# Engineering a nanobody against a bacterial STAS domain protein

The starting design was a nanobody set against a surface of helix and strand on a bacterial STAS domain-containing protein.

Target sequence: MNKPVECHIRVDPPWLMINPVGYFAEALGKKLTESVKAVNLQGLKYVIFDFSEAPVVNSNGLAALIDICENLQDTHHLEIGFCKMSNLVLEAFQIAGMNQVGTLFATVEEAKAYFGS

Starting nanobody: DVQLVESGGGLVQPGGSLRLSCAASGDISSFVLMGWYRQAPGKQRELVATIFSDGDINYADSVKGRFTISRDNAKNTVYLQMNSLRPEDTAVYYCNALRLSSGGRYEDYWGQGTLVTVSS

The two are predicted to dock like this:
């Protein structure tokens, strides 16, 4: 199984854009945690995750994602959008109740329109 | 907005069969994912079966080979055929749907539940 994992982050206030790449399991979860810690969150209001390059998630990756999202909401008051999920990710998110963590969108453009209105 | 109404629950003997129905108000063509969950007394709600708009289907391991999910778009209804029922299948069964709105946001809907009791 190929396991190249990356986490691309772009800061464009008020947006924090996050593009995980690869199998969203423990390794990508740790990479995401480290990457987010390095970001200056001043002036940011919204986090948008783009899952177009992370088509599969497992329970360890999902737990890490939930922990990161709760920290961003609770300590930094950011609103969270999840975008471009595969069918497998949508099912995992449904089982986990991820609509309680953030808002689910088909596209990044729709997430930005929703939050920016 | 959208309402989901389950029916078909009841009391059945072990080894018996039931068919659950979930009727949706409105057109289910916008639903990306529909499914059945169940909750036994004192336990957490668990997935039973899901069906995607593209036809993909997933079952919990505990029901594979015994339960079948299907949908009828003309009737706006999702079904769960439950065969070879066991006492462990006793639970309230909930219908769930994930709708993609015209604005591109996924919206989550739940039915009220229907009780299935498997007992001799």
């Amino acid at each position: 199984m190929n396991k190249p994992v990356e986490c691309h982050i772009r800061v464009d206030p008020p947006w924090l854009m996050i593009n995980p790449v690869g199998y969203f399991a423990e390794a990508l979860g740790k990479k995401l945690t480290e990457s987010v810690k390095a970001v200056n969150l001043q002036g940011l209001k919204y986090v948008i995750f783009d899952f177009s390059e992370a088509p599969v998630v497992n329970s360890n990756g999902l737990a890490a994602l939930i922990d990161i999202c709760e920290n961003l909401q609770d300590t930094h008051h950011l609103e969270i959008g999840f975008c471009k999920m595969s069918n497998l990710v949508l099912e995992a998110f449904q089982i986990a109740g991820m609509n309680q963590v953030g808002t689910l969108f088909a596209t990044v453009e729709e997430a930005k329109a929703y939050f920016g209105s | 907005d959208v309402q989901l109404v389950e029916s078909g629950g009841g009391l059945v003997q072990p080894g018996g069969s039931l068919r659950l129905s979930c009727a949706a108000s409105g057109d289910i063509s916008s639903f990306v994912l529909m499914g059945w969950y169940r909750q036994a007394p004192g336990k957490q709600r668990e997935l039973v079966a899901t069906i995607f708009s593209d036809g993909d289907i997933n079952y919990a391991d505990s029901v594979k080979g015994r339960f079948t999910i299907s949908r009828d778009n003309a009737k706006n209804t999702v079904y769960l055929q439950m065969n070879s029922l066991r006492p462990e299948d006793t639970a309230v069964y909930y219908c769930n749907a994930l709708r993609l709105s015209s604005g591109g946001r996924y919206e989550d809907y739940w039915g009220q539940g229907t009780l299935v009791t498997v007992s001799s």

The structures and effects on binding described here were computed, so they are plausible estimates rather than measurements. Residues are numbered sequentially along each chain.

Along the target's helix, binder Thr50 and Asn58 in CDR2 hydrogen-bonded to target Glu91, and binder Asp54 to target Asn87. Binder Phe52 lay against both target residues. In CDR3, Asn96 and Asp108 hydrogen-bonded to target Gln94, while the backbones of binder Gly104 and Tyr106 paired with those of target Ala106 and Leu104, respectively. Each mutant was compared with its parent, the best design up to that point.

1. T50K with G104L scored far below the parent and was discarded. Binder Thr50 had hydrogen-bonded to target Glu91, and binder Gly104 to the backbone of target Ala106. Lysine might seem a natural partner for glutamate, but the mutant could not be placed reliably, and the two effects could not be separated.

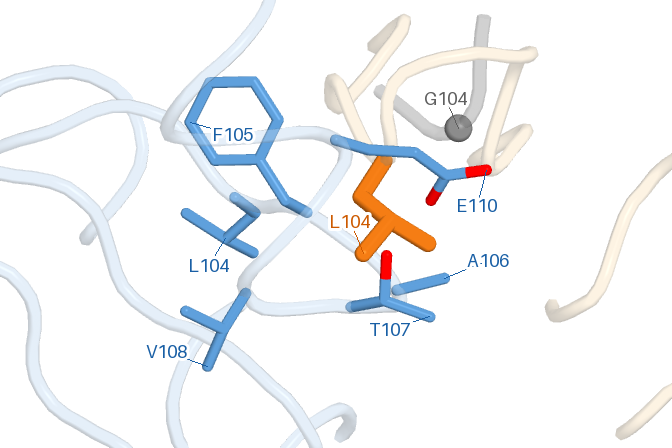
G104L overlaid on the parent's pose near target Phe105, Ala106 and Glu110, with the old residue gray, the new one orange and target residues blue. Throughout, dashed lines are the polar contacts of just the one model drawn; the text counts only contacts that most of the models share.

2. G104R with R105V gave a large predicted loss. Binder Arg105 had rested against target Thr103, Phe105 and Tyr114 and hydrogen-bonded to the last. Valine lacks both its reach and its polar tip, although the neighboring substitution may also have mattered. No dependable binding mode emerged.

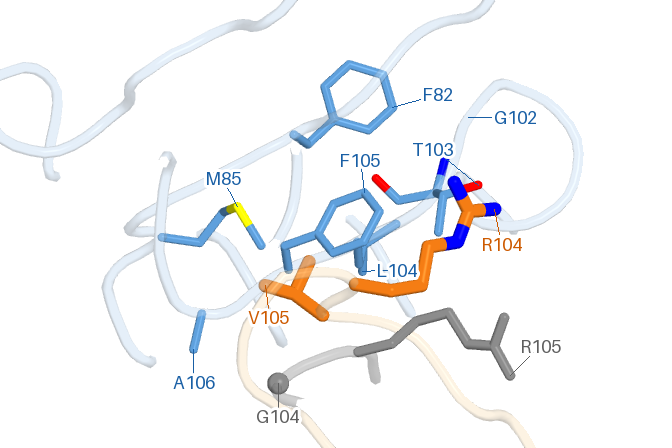
G104R and R105V overlaid on the parent's pose beside target Thr103 through Ala106.

3. F52H with G104V was predicted to impair binding severely. Histidine offered a smaller, more polar ring where binder Phe52 had covered target Asn87 and Glu91. The pose was again uncertain, and replacement of binder Gly104 was the common feature of the mutants so far.

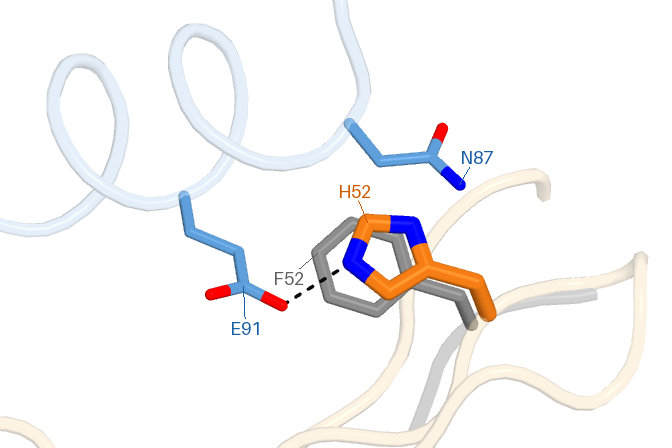
F52H with target Asn87 and Glu91.

4. With N58H and D108N, predicted affinity increased, and this mutant became the parent. Binder His58 kept the asparagine's hydrogen bond and packing with target Glu91. Binder Asn108 still bonded to target Gln94, though no longer to Asn99. The contacts did not explain the gain, which could have come from the histidine ring, the removal of a negative charge, or both.

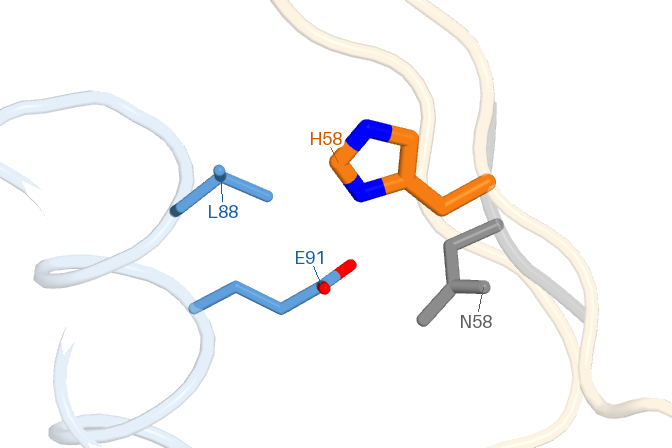
N58H with target Leu88 and Glu91.

5. L100T made the modelled interface deteriorate sharply. Binder Leu100 had packed against target Ala106, whereas threonine made no lasting contact. Packing on target Gln94 also shifted from binder Asn96 to Leu98. The shorter, more polar side chain probably left a small hydrophobic patch uncovered.

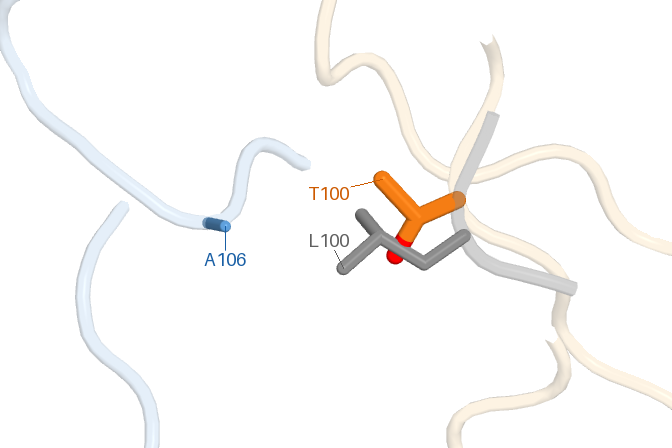
L100T with target Ala106.

6. L33D with F52Y scored far below the parent. Binder Leu33, in CDR1, had no persistent target contact in this parent, while Phe52 lay against target Asn87 and Glu91. An aspartate near that glutamate could be repelled, but without a reliable pose the added tyrosine hydroxyl remained a suspect too.

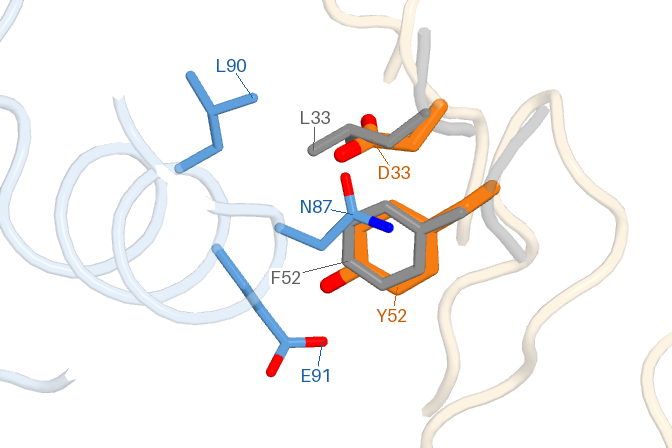
L33D and F52Y overlaid on the parent's pose near target Asn87, Leu90 and Glu91.

7. G104M decreased predicted affinity greatly. The parent's backbone bond to target Ala106 gave way to an uncertain pose, this time from a substitution at position 104 alone. Glycine fits tight spaces and adopts backbone angles that other residues resist, and either property may have helped CDR3 lie along the target.

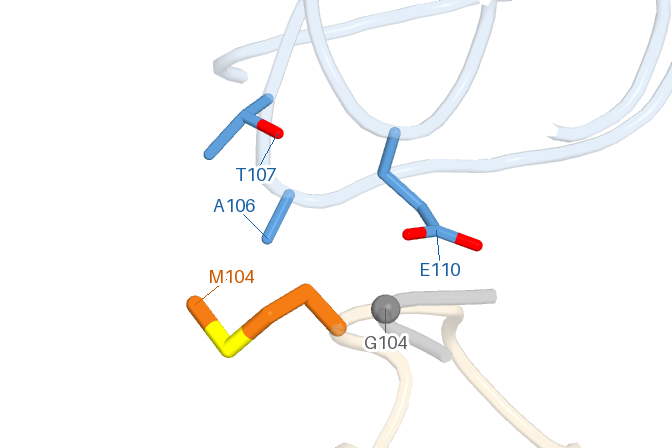
G104M with target Ala106, Thr107 and Glu110.

8. D54N with G104Y produced a large predicted loss. Binder Tyr104 kept the backbone bond to target Ala106 and added packing on Glu110. However, binder Asn54 only grazed target Asn87, where aspartate had made a hydrogen bond, and binder His58 and Asn96 lost their packing on target Glu91 and Gln94. A new local contact thus came with a looser fit elsewhere.

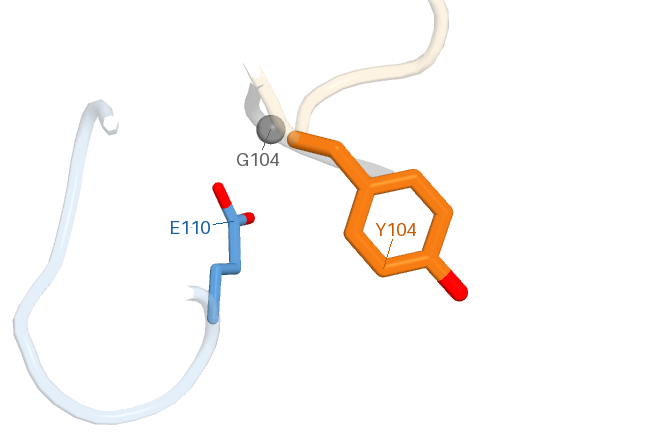
G104Y with target Glu110.

9. H58N with Y106W was predicted to impair binding greatly. Binder Tyr106 had nestled among target Met85, Leu90, Leu104, Phe105 and Ala106, and the mutant found no convincing placement. Because Asn58 had been tolerated in the starting design, the bulkier tryptophan was the likelier cause, though it was not tested alone.

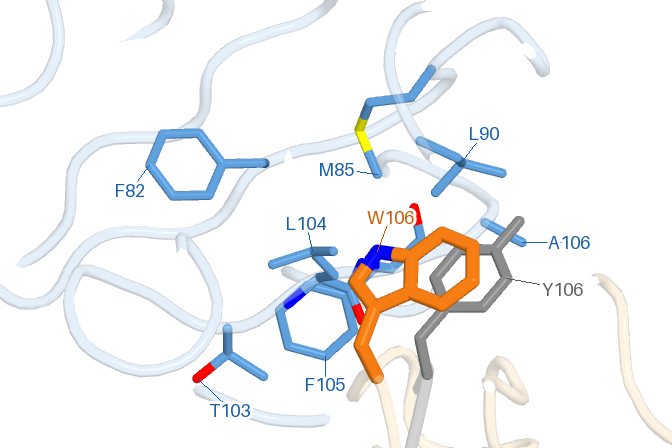
Y106W overlaid on the parent's pose among target Met85, Leu90, Leu104 and Phe105.

10. L100Y scored far below the parent. Leucine had covered target Ala106, but with tyrosine the complex could not be modelled with confidence. Together with the threonine result, this suggested that binder position 100 suited a nonpolar side chain of intermediate size.

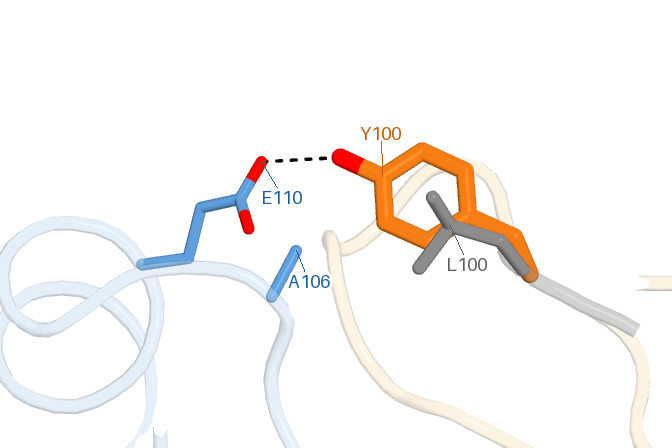
L100Y with target Ala106 and Glu110.

11. After L98I and G104Y, predicted affinity decreased steeply. Binder Leu98 had only brushed target Leu90 and Gln94, and the new contacts could not be established. Loss of binder Gly104 may have been enough to explain the result, so little could be concluded about isoleucine.

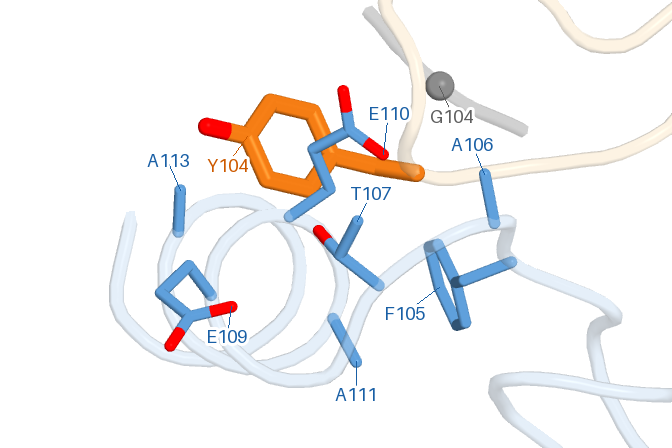
G104Y overlaid on the parent's pose near target Phe105, Ala106 and Glu110.

12. N96I with G103P caused the modelled interface to deteriorate badly. Binder Ile96 still packed against target Gln94 but could not supply the asparagine's hydrogen bond. Binder Pro103, like the glycine before it, hardly met target Glu110. Either the missing bond or a stiffer loop could have been responsible.

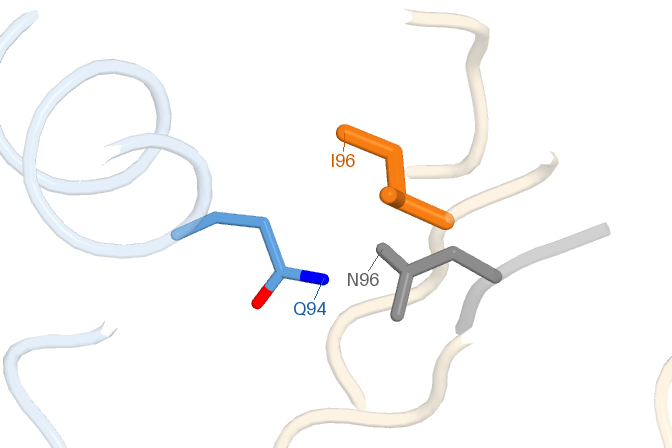
N96I with target Gln94.

13. N96S gave a predicted gain and was carried forward. Binder Ser96 retained the hydrogen bond to target Gln94 without the asparagine's packing. Binder Tyr37 now bonded to the same glutamine and binder Leu98 packed on target Leu90, although binder Leu47 lost its packing on target Ile95. The smaller polar residue may have let its neighbors settle closer to the helix.

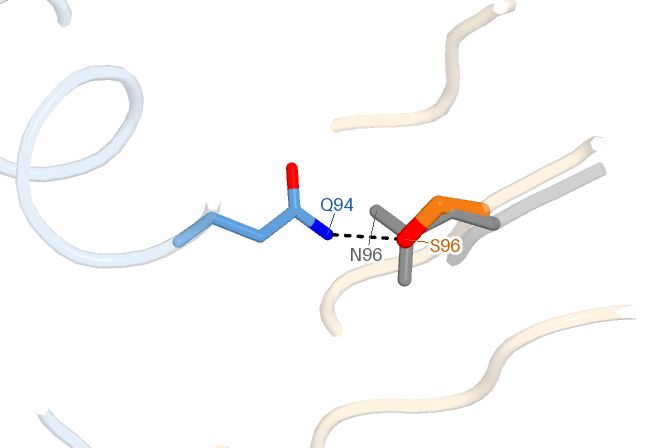
N96S with target Gln94.

14. S96T with G103P scored far below the new parent. Binder Thr96 kept the bond to target Gln94 and added packing, but binder Tyr37 lost its bond to that residue. Binder Pro103 only skimmed target Glu110. As in mutant 12, a branched residue at position 96 arrived with the proline, so neither could be blamed alone.

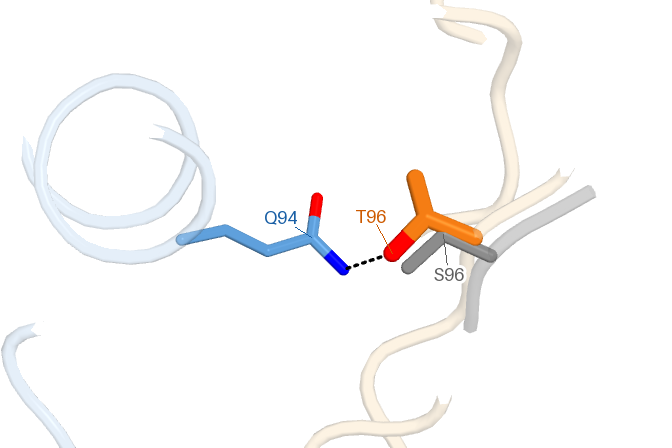
S96T with target Gln94.

15. F52S with L98Y was predicted to improve binding, and both substitutions were kept. Where leucine had packed on target Leu90, binder Tyr98 reached Leu90, Gln94 and Leu104 of the target, with hydrogen bonds to the Leu90 backbone and to Gln94. Binder Ser52 scarcely touched target Asn87, and binder Asp54 and Tyr37 lost their hydrogen bonds. Binder Leu33 moved its packing from target Glu91 to Asn87 and Leu90. The tyrosine's ring and hydroxyl plausibly outweighed the losses, but neither substitution was tested alone.

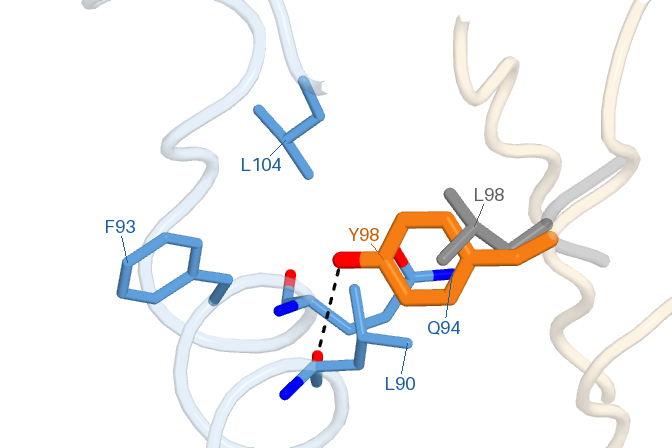
L98Y with target Leu90, Phe93, Gln94 and Leu104.

16. H58Y brought a large predicted loss. Binder His58 had packed against target Leu88 and Glu91 and hydrogen-bonded to the glutamate, whereas tyrosine kept only the leucine contact. Histidine and asparagine both carry a donor fairly near the backbone, and the more distant tyrosine hydroxyl probably overshot the carboxylate.

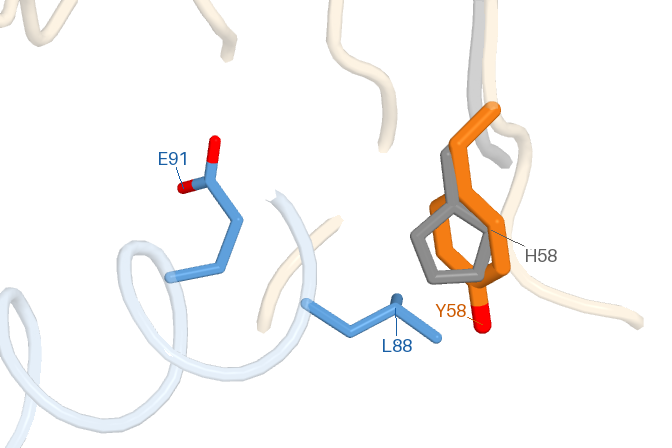
H58Y with target Leu88 and Glu91.

17. H58N with N108E scored below the parent. Binder Asn58 held target Glu91 but gave up Leu88, while binder Glu108 kept the parent's bond to target Asn99 and packed on Gln94. That glutamine gained hydrogen bonds from binder Tyr37 and Ser96 and lost one from Tyr98. The result echoed mutant 4, again favoring histidine at 58 combined with a neutral residue at 108.

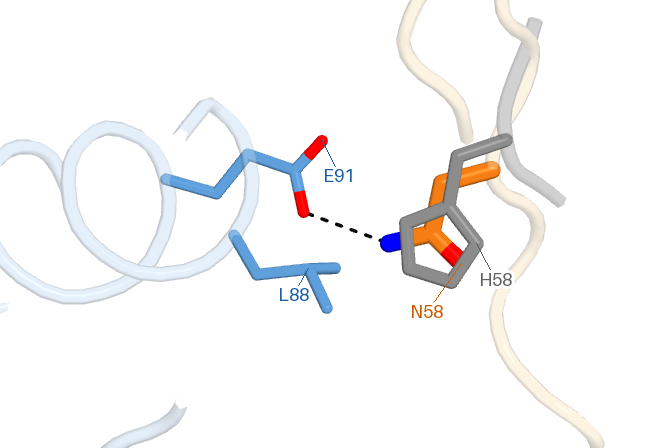
H58N with target Leu88 and Glu91.

18. Y106S decreased predicted affinity drastically. Serine removed the ring that had lain among target Met85, Leu90, Leu104, Phe105 and Ala106, and no reliable pose remained. In principle serine can make the same backbone bond, so the loss pointed to side-chain packing.

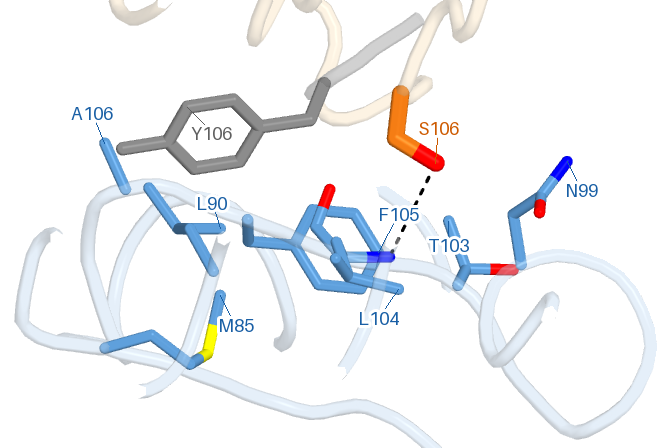
Y106S with target Met85, Leu90, Leu104 and Phe105.

The best design was mutant 15, which carried F52S, N58H, N96S, L98Y and D108N. It scored far above the starting design, and its interface was predicted with confidence.

Final nanobody: DVQLVESGGGLVQPGGSLRLSCAASGDISSFVLMGWYRQAPGKQRELVATISSDGDIHYADSVKGRFTISRDNAKNTVYLQMNSLRPEDTAVYYCSAYRLSSGGRYENYWGQGTLVTVSS

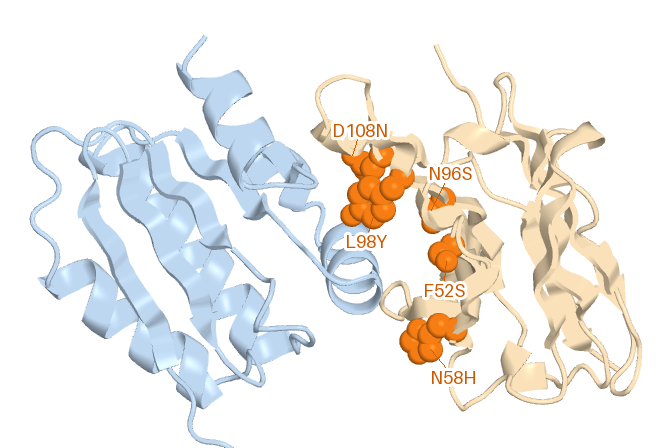
The final complex, with the target pale blue, the binder pale orange and the substituted side chains shown as orange spheres.

Along the target's strand, the predictions favored keeping the original CDR3 contacts. Binder Gly104 and Tyr106 supplied backbone pairing, and the tyrosine ring covered the hydrophobic patch around target Met85 and Leu90. The long binder Arg105 reached target Tyr114, and the medium-sized, nonpolar binder Leu100 covered target Ala106.

Along the helix, they favored compact hydrogen-bonding side chains: binder Thr50 and His58 at target Glu91, a small Ser96 beside target Gln94, and a neutral Asn108 at target Asn99. Binder Tyr98, introduced together with Ser52, bridged helix and strand. The clearest changes to avoid were adding a side chain at binder position 104, removing the ring at 106, replacing Leu100 with a small polar or bulky aromatic residue, and lengthening residue 58 to tyrosine. Proline at 103 and tryptophan at 106 were also suspect, although each appeared only alongside another substitution.